Side-chain edits in a minibinder against a Sphingomonas TonB C-terminal domain-containing protein

A protein surface that mixes aromatic and aliphatic side chains with amides and charged groups poses a problem for a binder, which must cover the nonpolar atoms without leaving buried polar groups unpaired. This largely helical site on a TonB C-terminal domain-containing protein from Sphingomonas presented such a mixture to a minibinder of 65 residues.

Target sequence: MIALFLALQAAASVVAPPTDWSALPPLRLSTTPDYPALMTQFVHDEVAAGRCAAPPAVAGKVSIKVDMVVLISPSGDTLRIVPKAINCPTVEQFAAGVVQKAARGNLAGAPPASDSWYRTGMTLSW

Starting binder sequence: NNLEIFEIFKRIMINLIKILKRNPGFRRYALLIFFFFYLQTDFEGVDEESYEKLYKEIKEFLKKD

In silico complex, binder last:
């Protein structure tokens, strides 16, 4: 099962992700996804179980941010999503899956002329 | 109808979690596997509360070892 999830991520594309993410255009979605409480609950449970170390609370809230880069085809399909490693493998894979779902059929504007990398991220707070 | 398919999905998920629970190396990823299928499926007519109930059932099942 673990190998299946890793294999699904590794089987996306042969195109290597860029090493410098700051120059990438942001991924823009037509509608802002609504992240139901269940998604926040998963990340909270991973922290509570000790599988993910959260940063100290700020203003009474704990936040985990997962930055990622997304390879988009000219047809508007998500070819690859690469989350930044934050030593939380389950949360990293979860966040990538959420963004993949949020982007499906939901890209703003015209797709790129050729396979192109974009930057995006997901922040979960509780 | 999608509600009937969701009931079949629930049974399949519980059986899969039973198999994963018996292997400590895979047990930690049981909830991630639920979310993999949650994110890949689109059962129209099934509200978020139904997914929350299933998630809680899986968590309780995992506690019972």
């Amino acid at each position: 099962m673990i190998a299946l999830f890793l294999a699904l991520q590794a089987a996306a594309s042969v195109v290597a992700p860029p090493t410098d993410w700051s120059a990438l255009p942001p991924l823009r979605l037509s509608t802002t996804p609504d992240y139901p409480a269940l998604m926040t609950q998963f990340v909270h449970d991973e922290v509570a179980a000790g599988r993910c170390a959260a940063p100290p609370a700020v203003a009474g809230k704990v936040s985990i941010k997962v930055d990622m880069v997304v390879l988009i085809s000219p047809s508007g399909d998500t070819l690859r999503i690469v989350p930044k490693a934050i030593n939380c493998p389950t949360v990293e894979q979860f966040a990538a899956g959420v963004v993949q779902k949020a982007a499906r059929g939901n890209l703003a504007g015209a797709p790129p002329a050729s396979d192109s990398w974009y930057r995006t991220g997901m922040t979960l707070s509780w | 109808n999608n509600l009937e398919i969701f009931e079949i999905f629930k049974r399949i998920m519980i059986n899969l979690i039973k198999i994963l629970k018996r292997n400590p190396g895979f047990r930690r990823y049981a909830l991630l596997i639920f979310f993999f299928f949650y994110l890949q499926t689109d059962f129209e007519g099934v509200d978020e509360e139904s997914y929350e109930k299933l998630y809680k059932e899986i968590k309780e099942f995992l506690k019972k070892d």

All structures and outcomes were computed rather than measured, with the effect of each edit inferred from the predicted interface.

In the starting model, binder helix 2 laid L31, L32 and F35 across a hydrophobic patch formed by target L38, F42 and F94, while binder L39 met target G97, V98 and K101. From binder helix 3, Y55 formed a hydrogen bond and K59 a salt bridge with target D45. Each design was built from and compared with the current lead, initially the starting binder.

Design 1 combined L32->F and Y38->W in helix 2, and the variant was predicted to bind less avidly than the current lead. Binder L32 had rested against target F42 and F94, while Y38 had grazed target P36, M39 and K101. The larger rings may have crowded the interface, but the variant could not be placed reliably, so its contacts remained uncertain. Both edits were discarded.

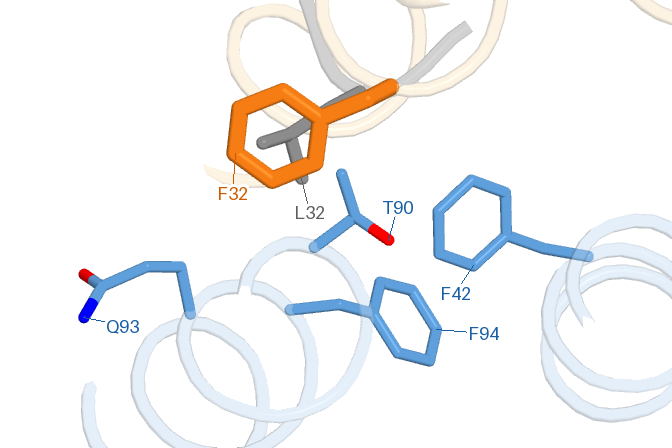
Binder L32->F with target F42, T90, Q93 and F94, showing the old side chain in gray, the new one in orange and target residues in blue. The close-ups each come from a single predicted structure, whose polar contacts are dashed; the text follows the consensus of the predictions, so the two can differ.

Design 2 introduced L31->P and F36->Q in helix 2, which together were expected to improve binding. Proline kept the leucine's contact with target F42, and glutamine brushed target L4 where phenylalanine had lacked a consistent partner. Elsewhere, binder Y29 reached target P89, binder F34 reached target L38, and binder Q40 gained a hydrogen bond to target R104. Proline constrains the backbone and may have adjusted how the helix sat, although neither edit was tested alone. Both were carried forward.

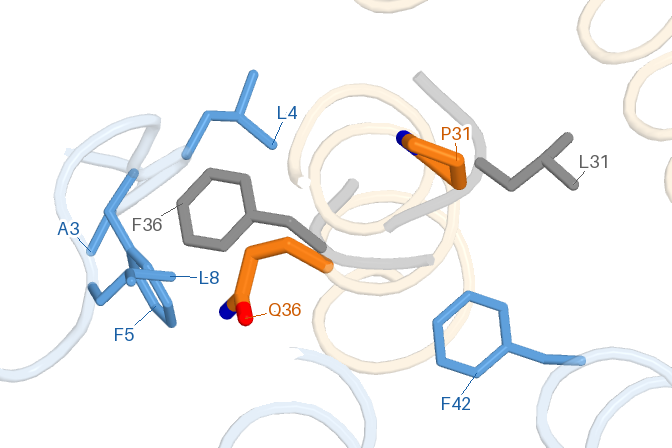
Binder L31->P and F36->Q with target A3, L4, F5, L8 and F42.

With R28->K in helix 2, design 3 showed enhanced engagement in the prediction. Arginine had lightly touched target R51, P89 and T90, whereas lysine settled against target T90. The edit kept the positive charge on a smaller end group, which perhaps fitted more easily beside a target arginine. It entered the current lead.

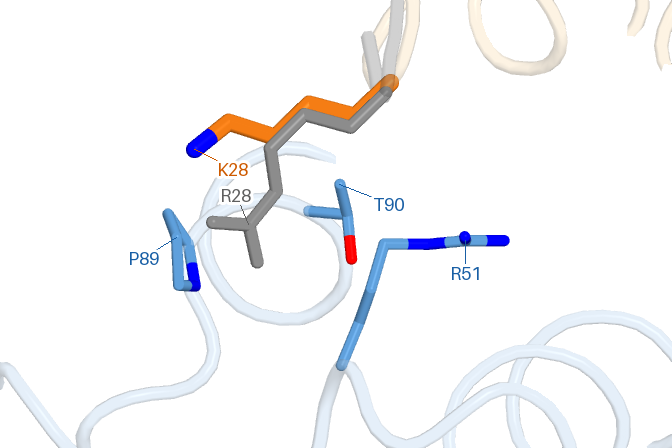
Binder R28->K with target R51, P89 and T90.

In design 4, predicted binding after F35->M was much stronger. At this helix 2 position, methionine met target L38, F42 and F94, just as phenylalanine had. Binder L32 now also reached target T90 and Q93, and binder L39 reached target F94, while the contacts recently gained by binder K28, Y29 and F34 were lost. A flexible thioether chain in place of a rigid ring plausibly let the helix seat better on the patch. The edit was retained.

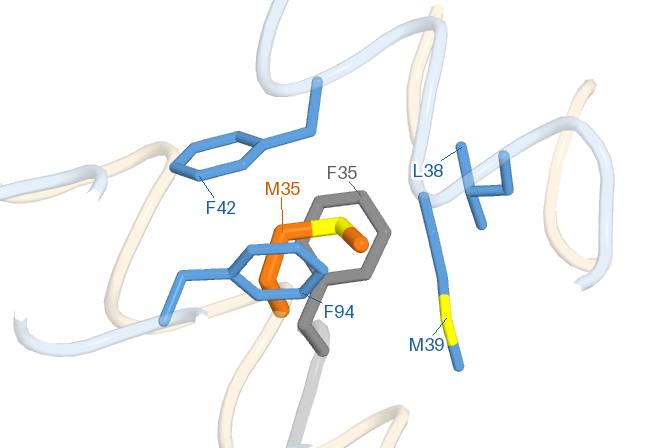
Binder F35->M with target L38, M39, F42 and F94.

Design 5, the M35->Y variant, was predicted to bind far less avidly than the current lead. Tyrosine kept methionine's partners and added hydrogen bonding to the backbone of target L38 and F42. However, binder L39 lost target F94 and binder E48 lost target P36. Restoring a ring apparently cost more in fit than hydrogen bonding returned, and methionine stayed.

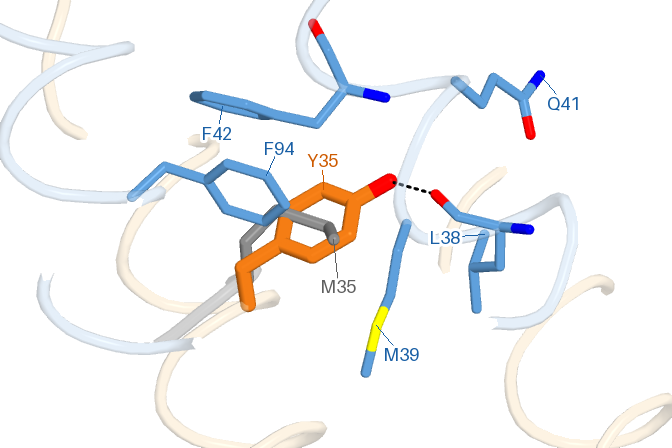
Binder M35->Y with target L38, M39, Q41, F42 and F94.

Design 6 paired M35->L with Q36->L, which was expected to impair binding severely. Leucine at position 35 still met target L38, F42 and F94, and position 36 still only skimmed target Q93. Among the surrounding changes, binder L32 lost target Q93 and binder Y38 lost target M39. Branched leucine may have fitted less well than methionine, but the second edit could also have contributed. Neither was kept.

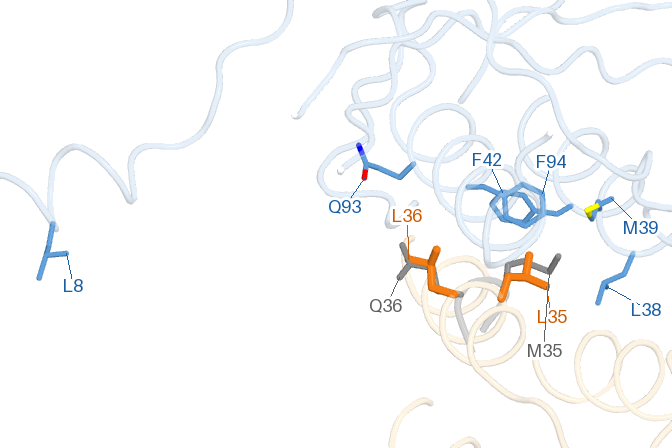
Binder M35->L and Q36->L with target L38, M39, F42, Q93 and F94.

When the binder took on Q40->A in design 7, its modelled engagement was about the same. Shortening this helix 2 side chain removed the hydrogen bond to target R104 and left no persistent contact. The bond therefore seemed to contribute little, as is common where water competes for polar groups. The current lead kept glutamine.

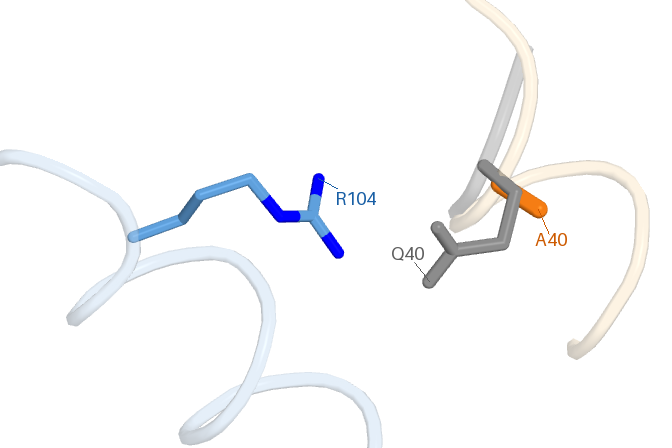
Binder Q40->A with target R104.

In design 8, computed binding after L20->W and F26->V was weaker. Position 20, in helix 1, had no lasting target contact with either side chain. Binder F26, in helix 2, had lain against target M1, a contact that valine did not keep, and the bond from binder Q40 to target R104 also disappeared. Either the lost aromatic contact or added bulk within the binder could have been responsible. The pair was dropped.

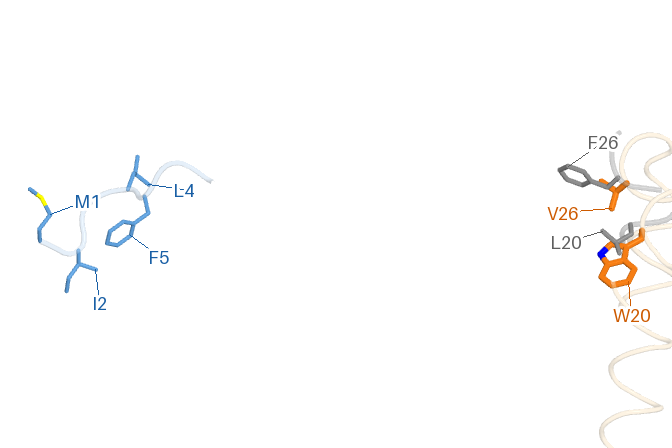
Binder L20->W and F26->V with target M1, I2, L4 and F5.

Design 9, the M35->V variant, was expected to bind far less avidly than the current lead. The binder shifted on the target, and valine met target F42, Q93 and F94 but no longer target L38. Binder L32 came away from target F42 and F94, and new contacts from binder P31 and F34 did not compensate. Valine, branched next to the backbone, was probably too short to span the patch and was rejected.

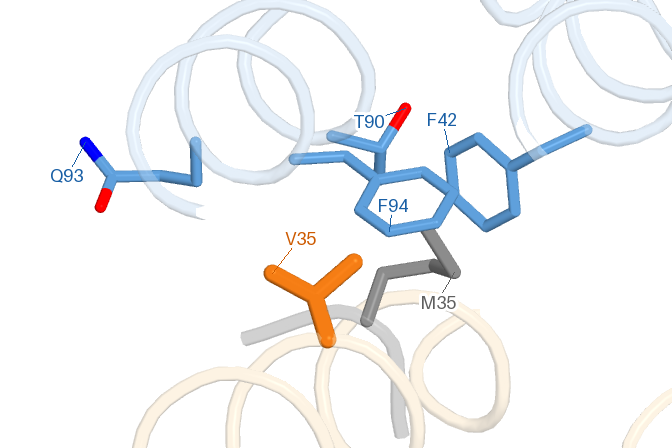
Binder M35->V with target F42, T90, Q93 and F94, with the old binder overlaid on the new pose.

Design 10 introduced I5->K in helix 1 and D47->E in a loop, which together were predicted to improve binding. Neither position engaged the target consistently before or after, so the contacts did not explain the gain. Both edits passed into the current lead.

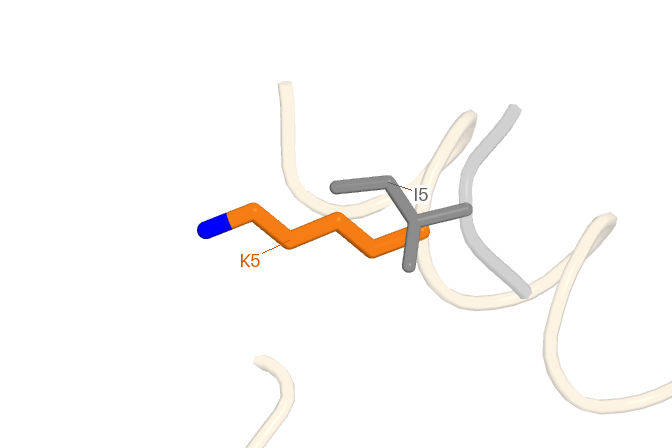
Binder I5->K, with no target residue near enough to be drawn.

With I17->V, design 11 was modelled to engage the target about as well as the current lead. The edit removed a methylene group from a helix 1 position that made no regular target contact in either form, consistent with its lack of effect. Isoleucine was retained.

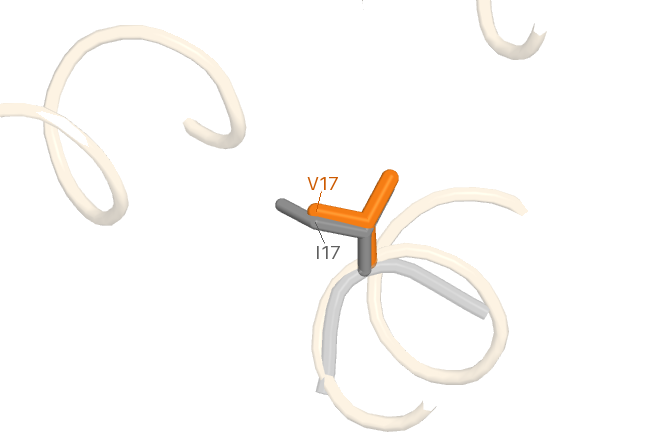
Binder I17->V, with no target residue within drawing distance.

In design 12, predicted binding after N2->D, Q40->F and F61->E was stronger. Binder Q40 had by then only grazed target R104, whereas phenylalanine lay against target G97, Q100, K101 and R104. Glycine leaves room for a ring, and the other residues offer nonpolar stems beneath their polar tips. Position 2, in a loop, and position 61, in helix 3, made no sustained target contact, so F40 was the most plausible contributor, though it was not isolated. All three edits were carried forward.

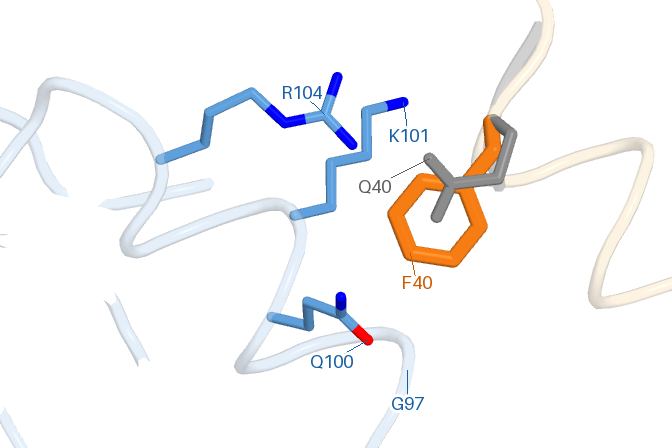
Binder Q40->F with target G97, Q100, K101 and R104.

Design 13, carrying L32->V and L39->E, was predicted to bind far less avidly than the current lead. Valine kept target F42 and T90 but lost target Q93 and F94. Glutamate retained most of the leucine's contacts, which placed a carboxylate against nonpolar target F94, G97 and V98, and binder F40 lost target G97 and Q100. Both shorter reach and the cost of burying a charge may have mattered. The edits were discarded.

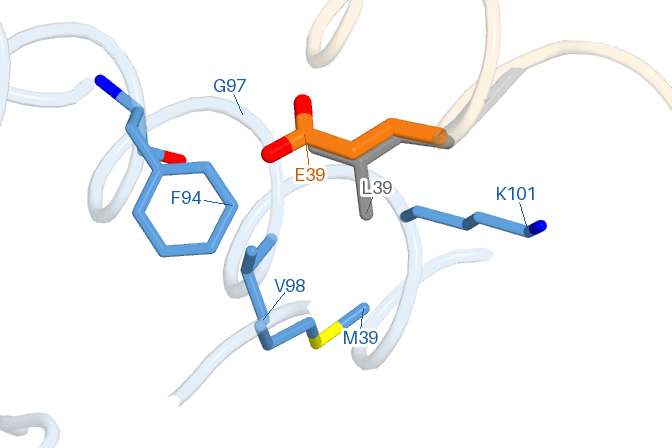
Binder L39->E with target M39, F94, G97, V98 and K101.

In design 14, Y51->S in helix 3 was expected to impair binding. Both side chains only brushed target L38. Binder Y38 lost target M39, although binder D42 gained a salt bridge with target K101 and binder E48 a hydrogen bond to the backbone of target A37. The ring of Y51 may have supported nearby binder side chains, since its direct contact explained little. Tyrosine stayed.

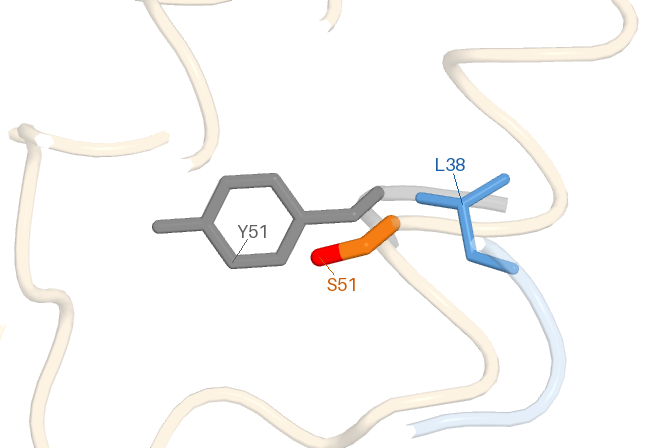
Binder Y51->S with target L38.

When the binder took on L32->N and F40->Y in design 15, its predicted engagement was impaired. Asparagine kept target F42 and T90 and formed a hydrogen bond with target Q93, but lost target F94. Tyrosine retained only target K101 among the phenylalanine's partners. Both edits added polarity and gave up packing, which the new bond apparently could not offset. Neither was adopted.

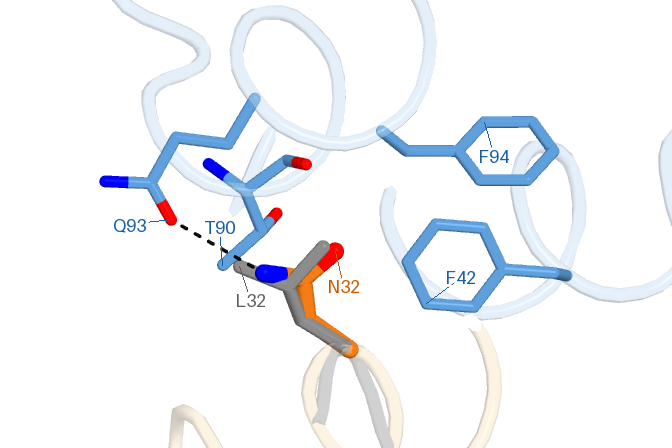
Binder L32->N with target F42, T90, Q93 and F94.

In design 16, modelled binding after Y38->S and K59->H was weaker. Binder Y38 had covered target L38 and M39, which the small serine no longer did. Histidine, shorter than lysine and mostly uncharged at neutral pH, replaced the salt bridge to target D45 with a glancing contact. Either loss could have explained the result, and the current lead was unchanged.

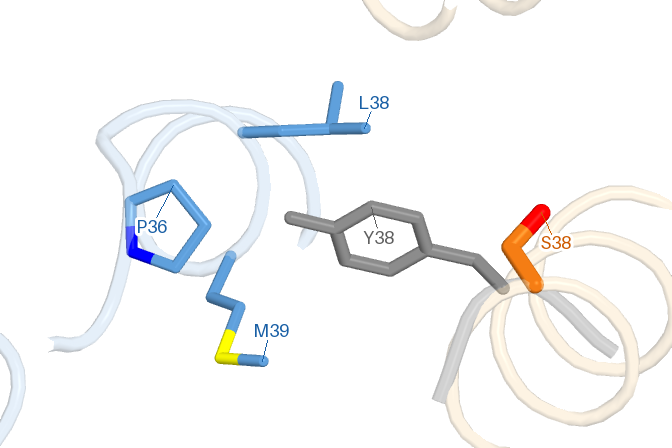
Binder Y38->S with target P36, L38 and M39.

Design 17, with M35->I and K59->Y, was expected to bind far less avidly than the current lead. Isoleucine still met target L38, F42 and F94, while tyrosine gave up the salt bridge and merely skimmed target D45, E46 and R51. The result fitted a preference for an unbranched chain at position 35, but that effect could not be separated from the lost charge. Both edits were rejected.

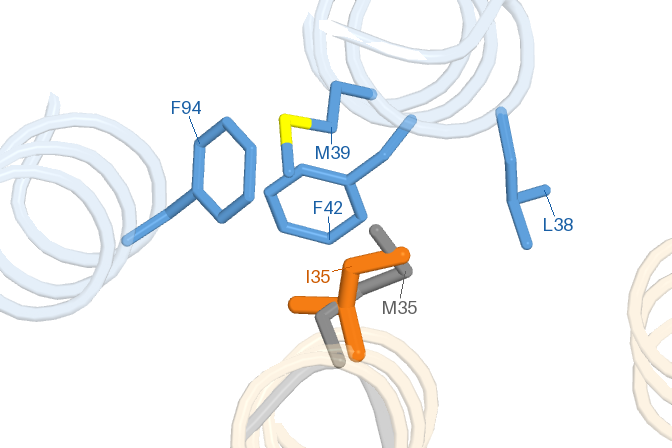
Binder M35->I with target L38, M39, F42 and F94.

Design 18 combined F34->M and Y55->F, which was predicted to impair binding greatly. Position 34, in helix 2, lost a marginal contact with target L38. Without its hydroxyl, position 55 kept target L38 but lost target Q41 and the hydrogen bond to target D45, against which binder K59 also stopped packing. This suggested that the hydroxyl helped to anchor helix 3, although the edits were not tested separately. Neither was kept.

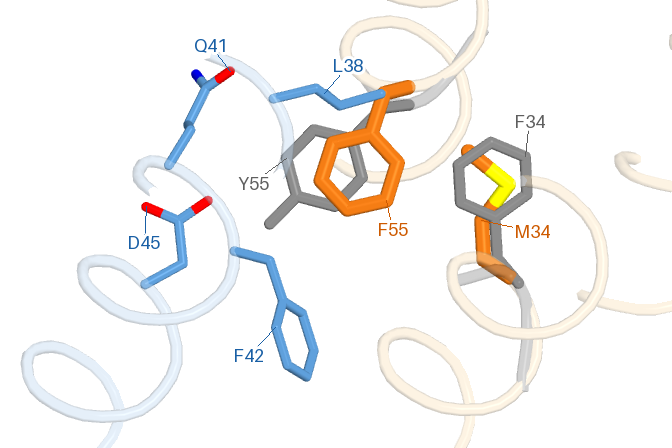
Binder F34->M and Y55->F with target L38, Q41, F42 and D45.

With Q36->Y in design 19, computed engagement was essentially preserved. In the current lead, glutamine formed a hydrogen bond to the backbone of target Q93. Tyrosine bonded to the backbone of target Q93 and G97 and rested against both, yet the added contacts brought no evident benefit. Glutamine was retained.

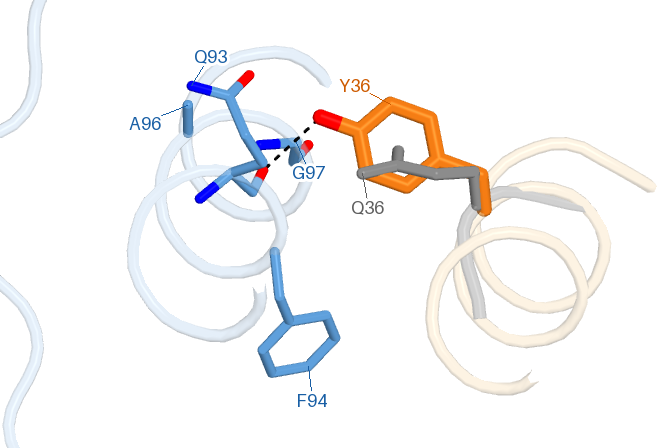
Binder Q36->Y with target Q93, F94, A96 and G97.

The best binder overall was design 12, which carried N2->D, I5->K, R28->K, L31->P, F35->M, F36->Q, Q40->F, D47->E and F61->E. Its interface was modelled with confidence, and its predicted binding was much stronger than that of the starting binder.

Final binder sequence: NDLEKFEIFKRIMINLIKILKRNPGFRKYAPLIFMQFYLFTDFEGVEEESYEKLYKEIKEELKKD

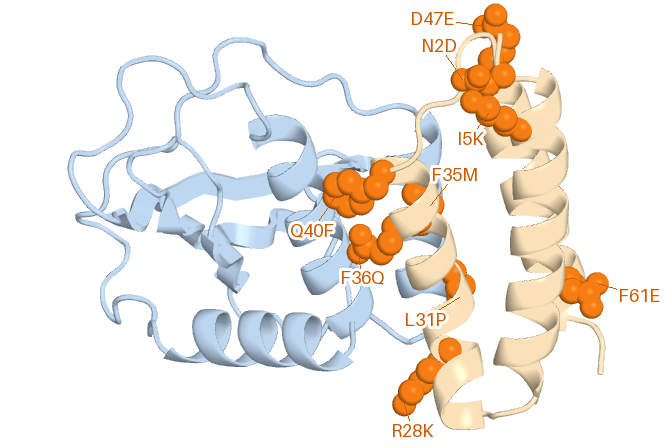
The final complex, with the target in pale blue, the binder in pale orange and side chains that differ from the start as orange spheres.

Taken together, the predictions favored a nonpolar face on binder helix 2, centered on a flexible, unbranched methionine at position 35 against target L38, F42 and F94. On the less direct evidence of combined edits, they also favored leucines at positions 32 and 39 beside target F94, tyrosine at 38 over target L38 and M39, and phenylalanine at 40 against target G97, Q100, K101 and R104. Lysine was preferred to arginine at 28, and proline at 31 was favored jointly with glutamine at 36, where tyrosine was also tolerated. On helix 3, the preferred binder kept Y51 and offered target D45 both the hydroxyl of Y55 and the positive charge of K59. The predictions disfavored aromatic or branched residues at 35, along with designs that shortened position 32 or made it polar, put a charge at 39, or removed the partners of target D45. Extra hydrogen bonds did not appear to compensate for poorer nonpolar fit.